# Mutations in a minibinder against a cupin domain-containing protein

The target was a cupin domain-containing protein from Gammaproteobacteria.

Target sequence: MPVKHIFSFDSLQNQAGQSVTAPAEVMLGGNPVTTDWPAFDSADGRVSIGIWESEEYHKIKQHPNEMEYCYILEGTVRISDKEGNSQEFSQGQAFIVQPGFDGVWESLGKVRKHYIICQCN

Starting binder: SNRERFERLLDEHFSEETAREIKRFVRRLLRQGGLTPQEAVAELLRVLREAAARDGIPSDVFVEIGMAAYLMVERYYDELERAAQ

In silico complex, binder last:
């Protein structure tokens, strides 16, 4: 029996997920169709938590007023800012996209992550 | 500069005629004004996708060209914003 007010990510494991297509305006390459498994959305819309998965995927990423915590479950992500600096994160690593980020997200092949997105305005 | 890198990638991968066409488009796009940085990037990427399809540009090469285009446009608008301060 599930524990009251506890949600296990295991409950998502056989679900197909929701297909999300990135707008062409932000896509630089790869497959724009990604998959999302929402785990939690707060009633006020300020907090979202879930699992996200992509194939090869290169897009412009802009977070003027939100933070995103990413924990990489599988694969490698390369994050680049508009100054051209880049950093890679792989399985078992975590990072935070802080409010004001403007740059590029690259899934270098298949990537799966846990995410927490919070509005910070 | 980001502009020089972008233009080198055009010269390296597109025909001379196509590269000149894109460079003229960029000059016009940025000189006109009236677009947000996001709108300018979107227009440039649209033109680049059409040109890449015509010239048979491999997808991995297009990612590099697209990143260079994005960086050039964002730097241009950052410089305009600083000049207006």
């Amino acid at each position: 029996m599930p524990v009251k007010h506890i949600f296990s990510f295991d409950s998502l494991q056989n679900q197909a997920g929701q297909s999300v297509t990135a707008p062409a305006e932000v896509m630089l390459g790869g497959n724009p169709v990604t998959t999302d498994w929402p785990a939690f959305d707060s009633a006020d819309g300020r907090v979202s938590i879930g699992i996200w998965e992509s194939e090869e995927y290169h897009k412009i990423k802009q977070h003027p007023n939100e933070m995103e915590y990413c924990y990489i479950l599988e694969g490698t992500v390369r994050i680049s800012d508009k100054e051209g600096n880049s950093q890679e994160f792989s399985q078992g690593q975590a990072f935070i996209v802080q409010p004001g980020f403007d740059g590029v997200w690259e899934s270098l092949g298949k990537v799966r992550k846990h995410y927490i997105i919070c509005q910070c305005n | 500069s980001n502009r020089e890198r972008f233009e080198r990638l055009l010269d390296e991968h597109f025909s001379e005629e196509t590269a000149r066409e894109i460079k003229r488009f960029v000059r016009r796009l940025l000189r006109q004004g009236g677009l947000t940085p996001q709108e300018a990037v979107a227009e440039l990427l649209r033109v680049l996708r059409e040109a890449a399809a015509r010239d048979g540009i491999p997808s991995d090469v297009f990612v590099e060209i697209g990143m260079a285009a994005y960086l050039m446009v964002e730097r241009y608008y950052d410089e305009l914003e600083r000049a207006a301060q």

Every structure and change in binding was predicted rather than measured.

## Phe62Ile/Gly66Tyr

The Phe62Ile/Gly66Tyr variant was predicted to bind worse than the starting design, the first reference, and was dropped. It removed one aromatic ring from binder helix 4 and added another a turn away. Neither design could be placed reliably on the target, so contacts offered no explanation.

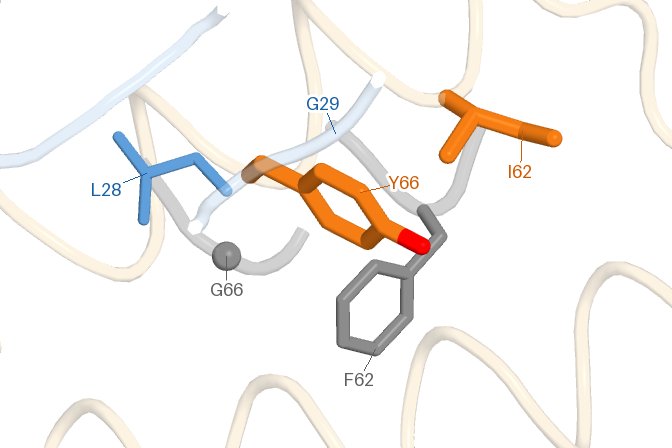
Phe62Ile/Gly66Tyr near target Leu28 and Gly29, with old side chains gray, new ones orange and target residues blue. Only one of the repeated predictions is pictured each time, with dashes for its possible hydrogen bonds; the discussion ignores those that don't recur across predictions.

## Leu45His/Tyr70Gln

Leu45His/Tyr70Gln loosened the binder's predicted hold. Both mutations introduced more polar side chains, in helices 3 and 4, but the binding geometry remained too uncertain to interpret.

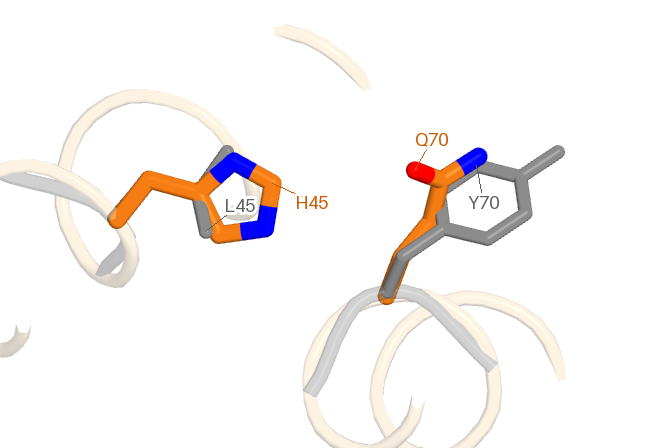
Leu45His/Tyr70Gln, with the old binder superposed on the new pose and no target residue nearby.

## Arg49Ile/Val63Met

Computed affinity fell with Arg49Ile/Val63Met. Helix 3 lost a positive charge and helix 4 gained a longer hydrophobic side chain, again without yielding a well-defined complex.

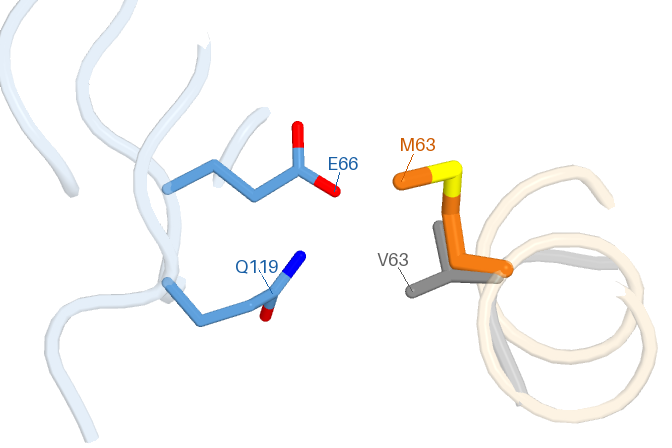
Val63Met near target Glu66 and Gln119, with the old binder superposed on the new pose.

## Val63Ile/Leu71Phe

Val63Ile/Leu71Phe was expected to bind more tightly and became the reference. A defined complex emerged, with binder Ile63 against target Gly29 and His58, and binder Phe71 against target Ser80, Asp81, Lys82, Gly103 and Val104. The larger hydrophobic side chains plausibly filled these sites better, although their contributions were not separated.

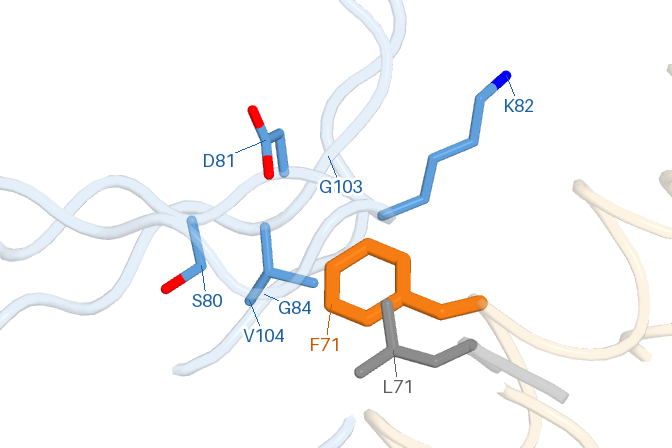
Leu71Phe among target Ser80, Asp81, Lys82, Gly103 and Val104.

## Arg49Glu/Phe71Pro

By the model's reckoning, Arg49Glu/Phe71Pro was a far weaker binder than the reference, and its placement became uncertain. Binder Arg49 had hydrogen-bonded to the backbone of target Ala24 and Met27, a donor role that glutamate cannot fill. Proline removed the Phe71 ring and may have distorted helix 4. Either mutation could have caused the loss.

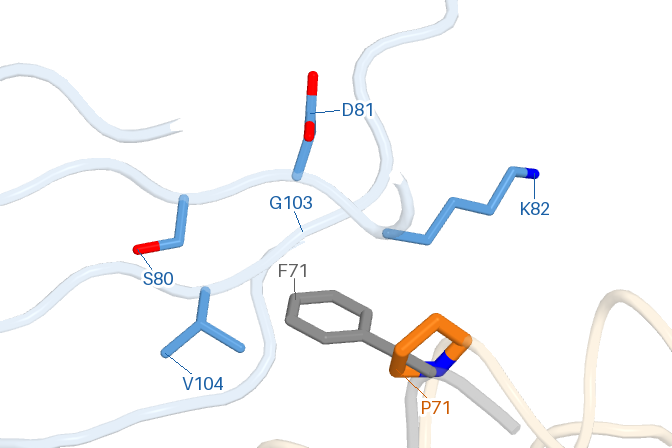
Phe71Pro superposed on the reference pose, beside target Ser80, Lys82 and Val104.

## Asn2Phe

The predicted consequence of Asn2Phe for complex formation was a gain, and the mutation was kept. In helix 1, Asn2 had hydrogen-bonded to the backbone of target Lys82; Phe2 instead lay against target Lys82 and Gly84. Covering this loop was apparently worth more than a hydrogen bond for which water could compete.

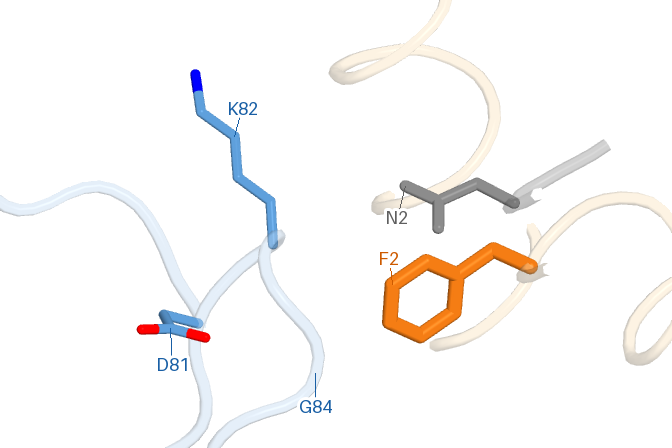
Asn2Phe beside target Asp81, Lys82 and Gly84.

## Tyr70Arg/Phe71Tyr

The Tyr70Arg/Phe71Tyr variant was modelled as binding far worse and was discarded. Binder Tyr70 had rested on target Ile60 and Gly103 while hydrogen-bonding to Gln62 and Asp102. Arginine removed that ring, and the hydroxyl added at position 71 may have been costly to bury. No reliable complex remained to distinguish these explanations.

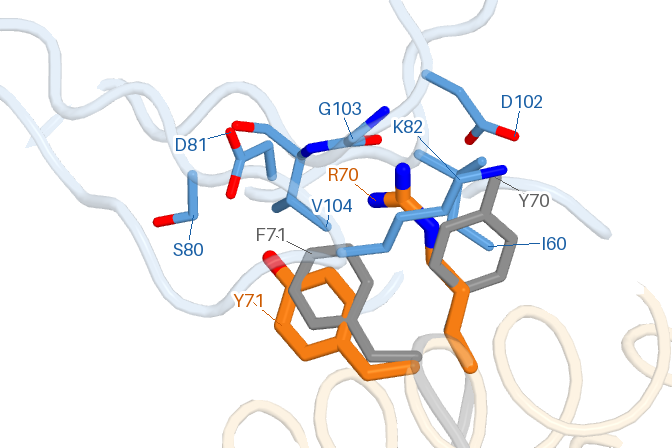
Tyr70Arg/Phe71Tyr superposed on the reference pose, near target Ile60, Lys82, Asp102 and Val104.

## Glu74Arg

Glu74Arg tightened the computed hold and was carried forward. On helix 4, Glu74 had placed a negative charge near target Asp102, and arginine turned that repulsion into a salt bridge. This seemingly outweighed both its proximity to positively charged target Lys82 and the lost contact between binder Tyr70 and target Gly103.

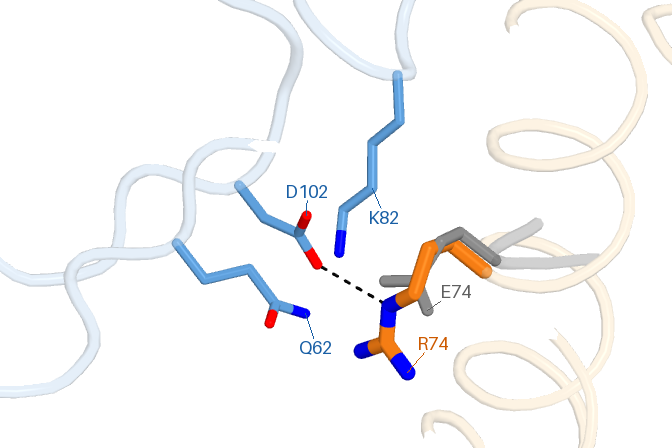
Glu74Arg with target Gln62, Lys82 and Asp102.

## Phe71Asn

Predicted affinity dropped steeply with Phe71Asn, and the complex lost definition. The binder's ring had spanned target Ser80 to Lys82 and the strand carrying Gly103 and Val104, a surface that small, polar asparagine presumably could not cover. This single mutation isolated the importance of position 71.

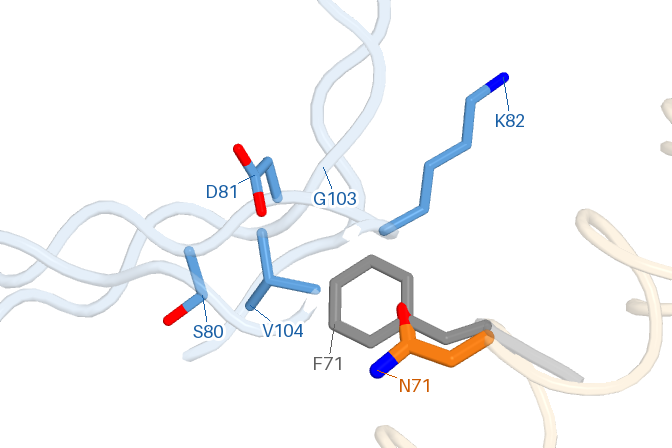
Phe71Asn superposed on the reference pose, facing target Ser80, Lys82, Gly103 and Val104.

## Phe2Gln

Phe2Gln was expected to leave the binder less tightly bound. Where the ring had covered target Lys82 and Gly84, glutamine only grazed Lys82. Binder Arg75 also lost its hydrogen bond to that lysine's backbone, suggesting that Phe2 supported neighbouring interactions.

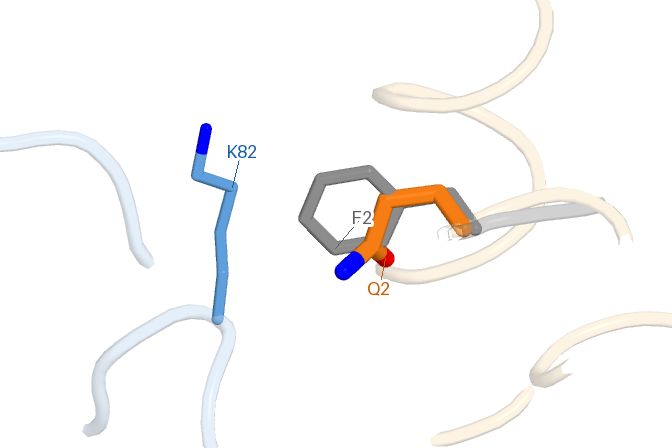
Phe2Gln near target Lys82, with the old binder superposed on the new pose.

## Gly66Trp/Met67His

The model rated Gly66Trp/Met67His far weaker than the reference and found no dependable binding geometry. In helix 4, Gly66 had just reached target Leu28, while Met67 nestled against target Leu28, Val104 and Glu106. Tryptophan may have crowded the interface, or histidine may have substituted poorly for flexible, nonpolar methionine.

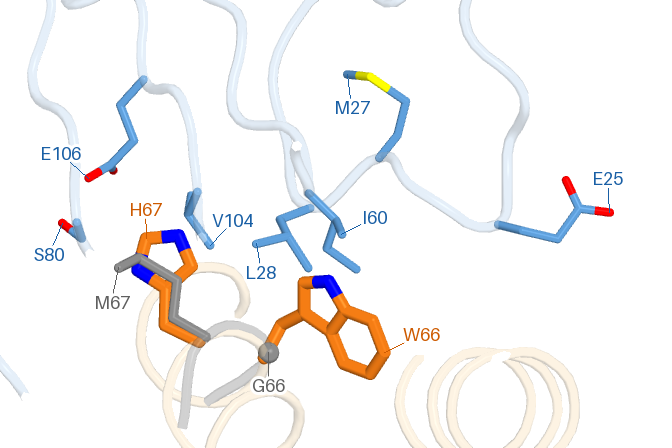
Gly66Trp/Met67His superposed on the reference pose, near target Met27, Leu28, Val104 and Glu106.

## Phe62Val

For complex formation, Phe62Val meant a predicted loss. Binder Phe62 had only brushed target Leu28, and valine made no lasting contact. So marginal an interaction hardly explained the result; the ring may also have supported the binder's fold.

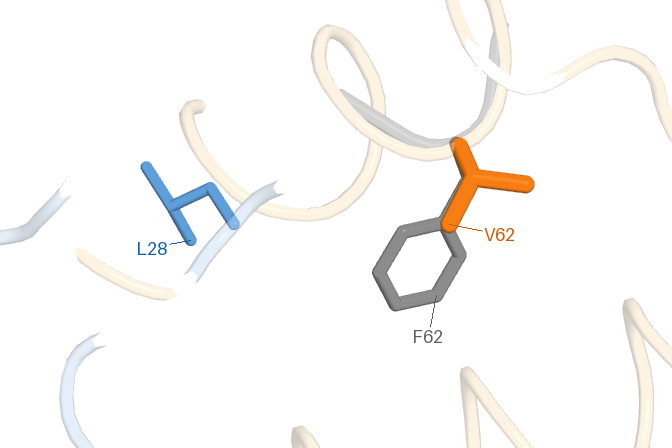
Phe62Val beside target Leu28.

## Met67Pro

The Met67Pro variant was dropped, with far worse predicted binding and no settled position on the target. It removed the side chain that had met target Leu28, Val104 and Glu106. Proline, lacking a backbone amide hydrogen, probably also disturbed the middle of the main binding helix.

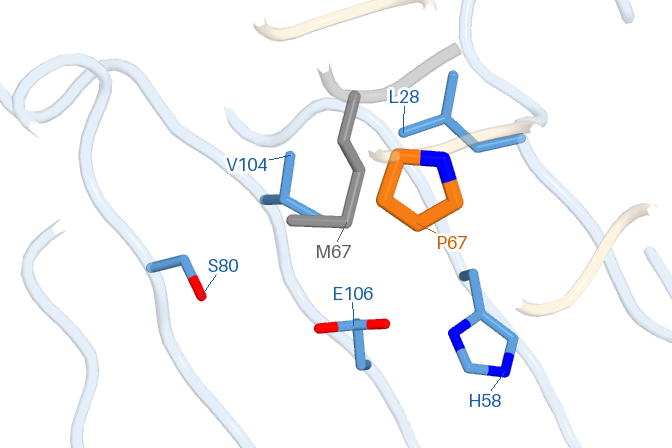
Met67Pro near target Leu28, Val104 and Glu106.

## His13Tyr/Ile63Pro

His13Tyr/Ile63Pro left the modelled hold about as it was, and the reference stood. Binder position 13, in helix 1, made no persistent target contact with either residue. Pro63 retained the contact with target His58 and exchanged Gly29 for Leu28. Proline was perhaps tolerated because it remained nonpolar and sat early in helix 4.

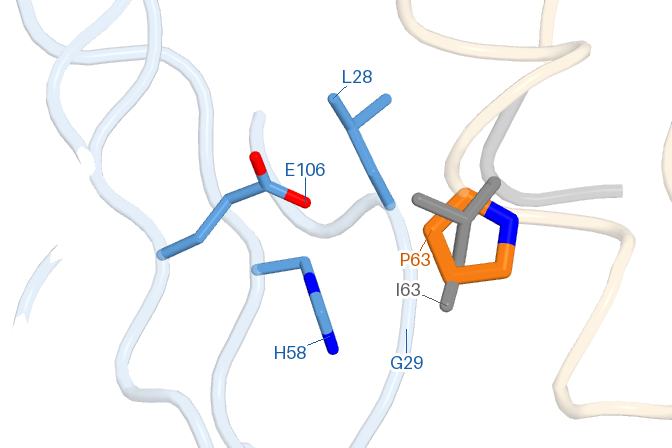
Ile63Pro with target Leu28, Gly29 and His58.

## Phe2Ile

Computed affinity declined with Phe2Ile. Isoleucine skimmed target Lys82 and missed Gly84. Binder Met67 also lost contact with target Glu106, and binder Arg75 its hydrogen bond to the Lys82 backbone. Since asparagine and glutamine had also fared worse, position 2 appeared to favor a broad ring over hydrophobicity alone.

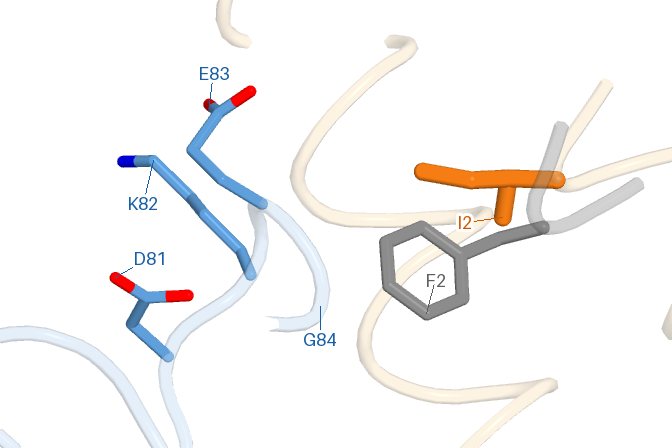
Phe2Ile beside target Asp81, Lys82, Glu83 and Gly84.

## Arg49Gln/Phe71Leu

Arg49Gln/Phe71Leu was expected to bind far less tightly and could not be positioned reliably. The shorter glutamine may have failed to reach the backbone of target Ala24 and Met27, while leucine offered less surface to the patch around target Val104. The loss could not be assigned to either alone.

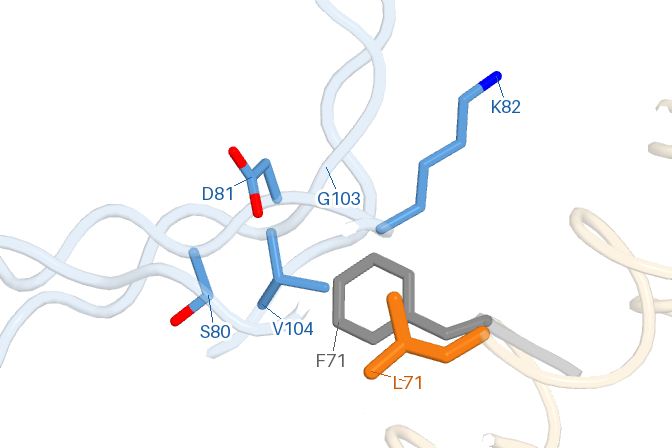
Phe71Leu superposed on the reference pose, near target Ser80, Lys82 and Val104.

## Phe6Leu/Asp60Ser

By the model's estimate, Phe6Leu/Asp60Ser was a stronger binder, and it became the reference. Neither position, in helices 1 and 4 respectively, consistently touched the target before or after mutation. The contacts therefore left the gain unexplained.

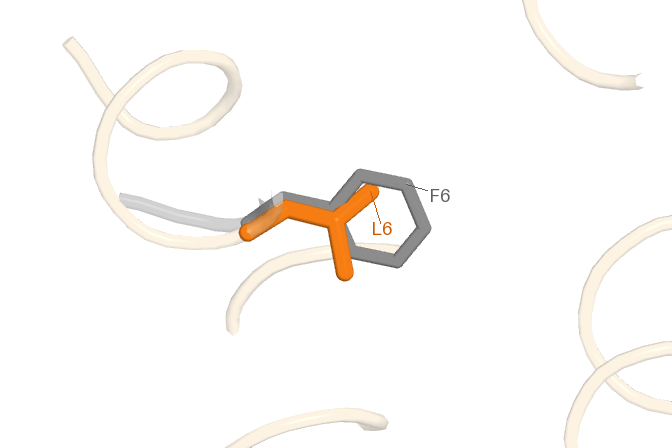
Phe6Leu, with no target residue close enough to show.

## Ile63Lys

Ile63Lys brought a large predicted loss in complex formation, with no trustworthy binding geometry. Binder Ile63 had fitted against target Gly29 and His58. Placing lysine there probably required stripping water from a charged group, a cost that isoleucine and proline avoided.

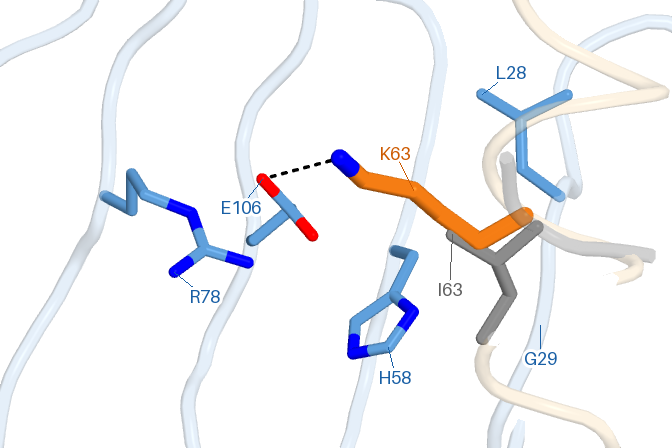
Ile63Lys near target Gly29, His58, Arg78 and Glu106.

## Arg31Pro

The Arg31Pro variant showed essentially no predicted gain or loss and was not retained. Neither residue at this helix 2 position maintained contact with the target, consistent with the neutral result.

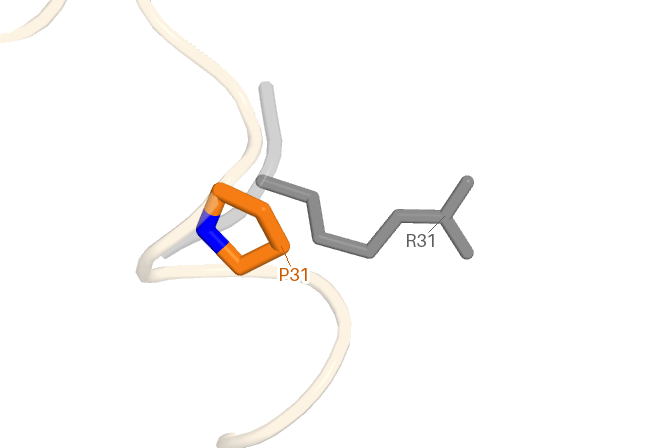
Arg31Pro, with no target residue in range.

## The final design

The best design combined Asn2Phe/Phe6Leu/Asp60Ser/Val63Ile/Leu71Phe/Glu74Arg. It was predicted to bind far better than the start, through a confidently modelled interface.

Final sequence: SFRERLERLLDEHFSEETAREIKRFVRRLLRQGGLTPQEAVAELLRVLREAAARDGIPSSVFIEIGMAAYFMVRRYYDELERAAQ

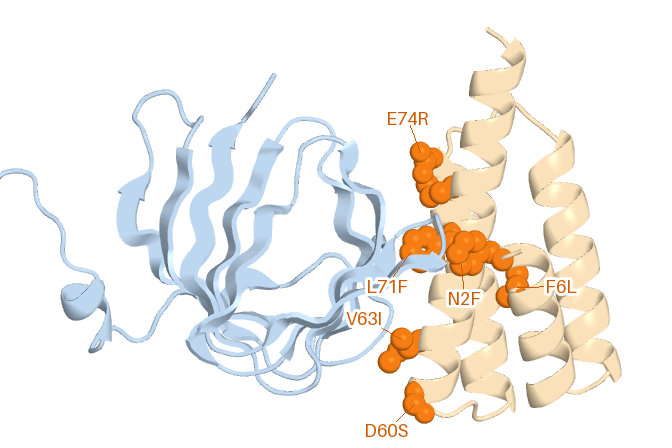
The final complex, with the target pale blue, the binder pale orange and mutated side chains as orange spheres.

## What the target favored

The predictions favored a largely hydrophobic face on binder helix 4: an uncharged, compact residue at position 63 against target His58, methionine at 67 against target Leu28 and Val104, and phenylalanine at 71 across target Ser80 to Lys82, Gly103 and Val104. They also favored an aromatic ring at binder position 2 beside target Lys82, and a positive side chain at 74 opposite target Asp102.

Other contacts were not tested individually. Binder Leu45 met target Leu28, binder Arg49 hydrogen-bonded to the target backbone at Ala24 and Met27, and binder Tyr70 to target Gln62 and Asp102. Binder Arg75 and Asp78 formed salt bridges with target Glu83 and Lys82, respectively.

The predictions argued against lysine at binder position 63, proline at 67, a small polar residue at 71, a negative charge at 74, and removal of the rings at 2 and 62.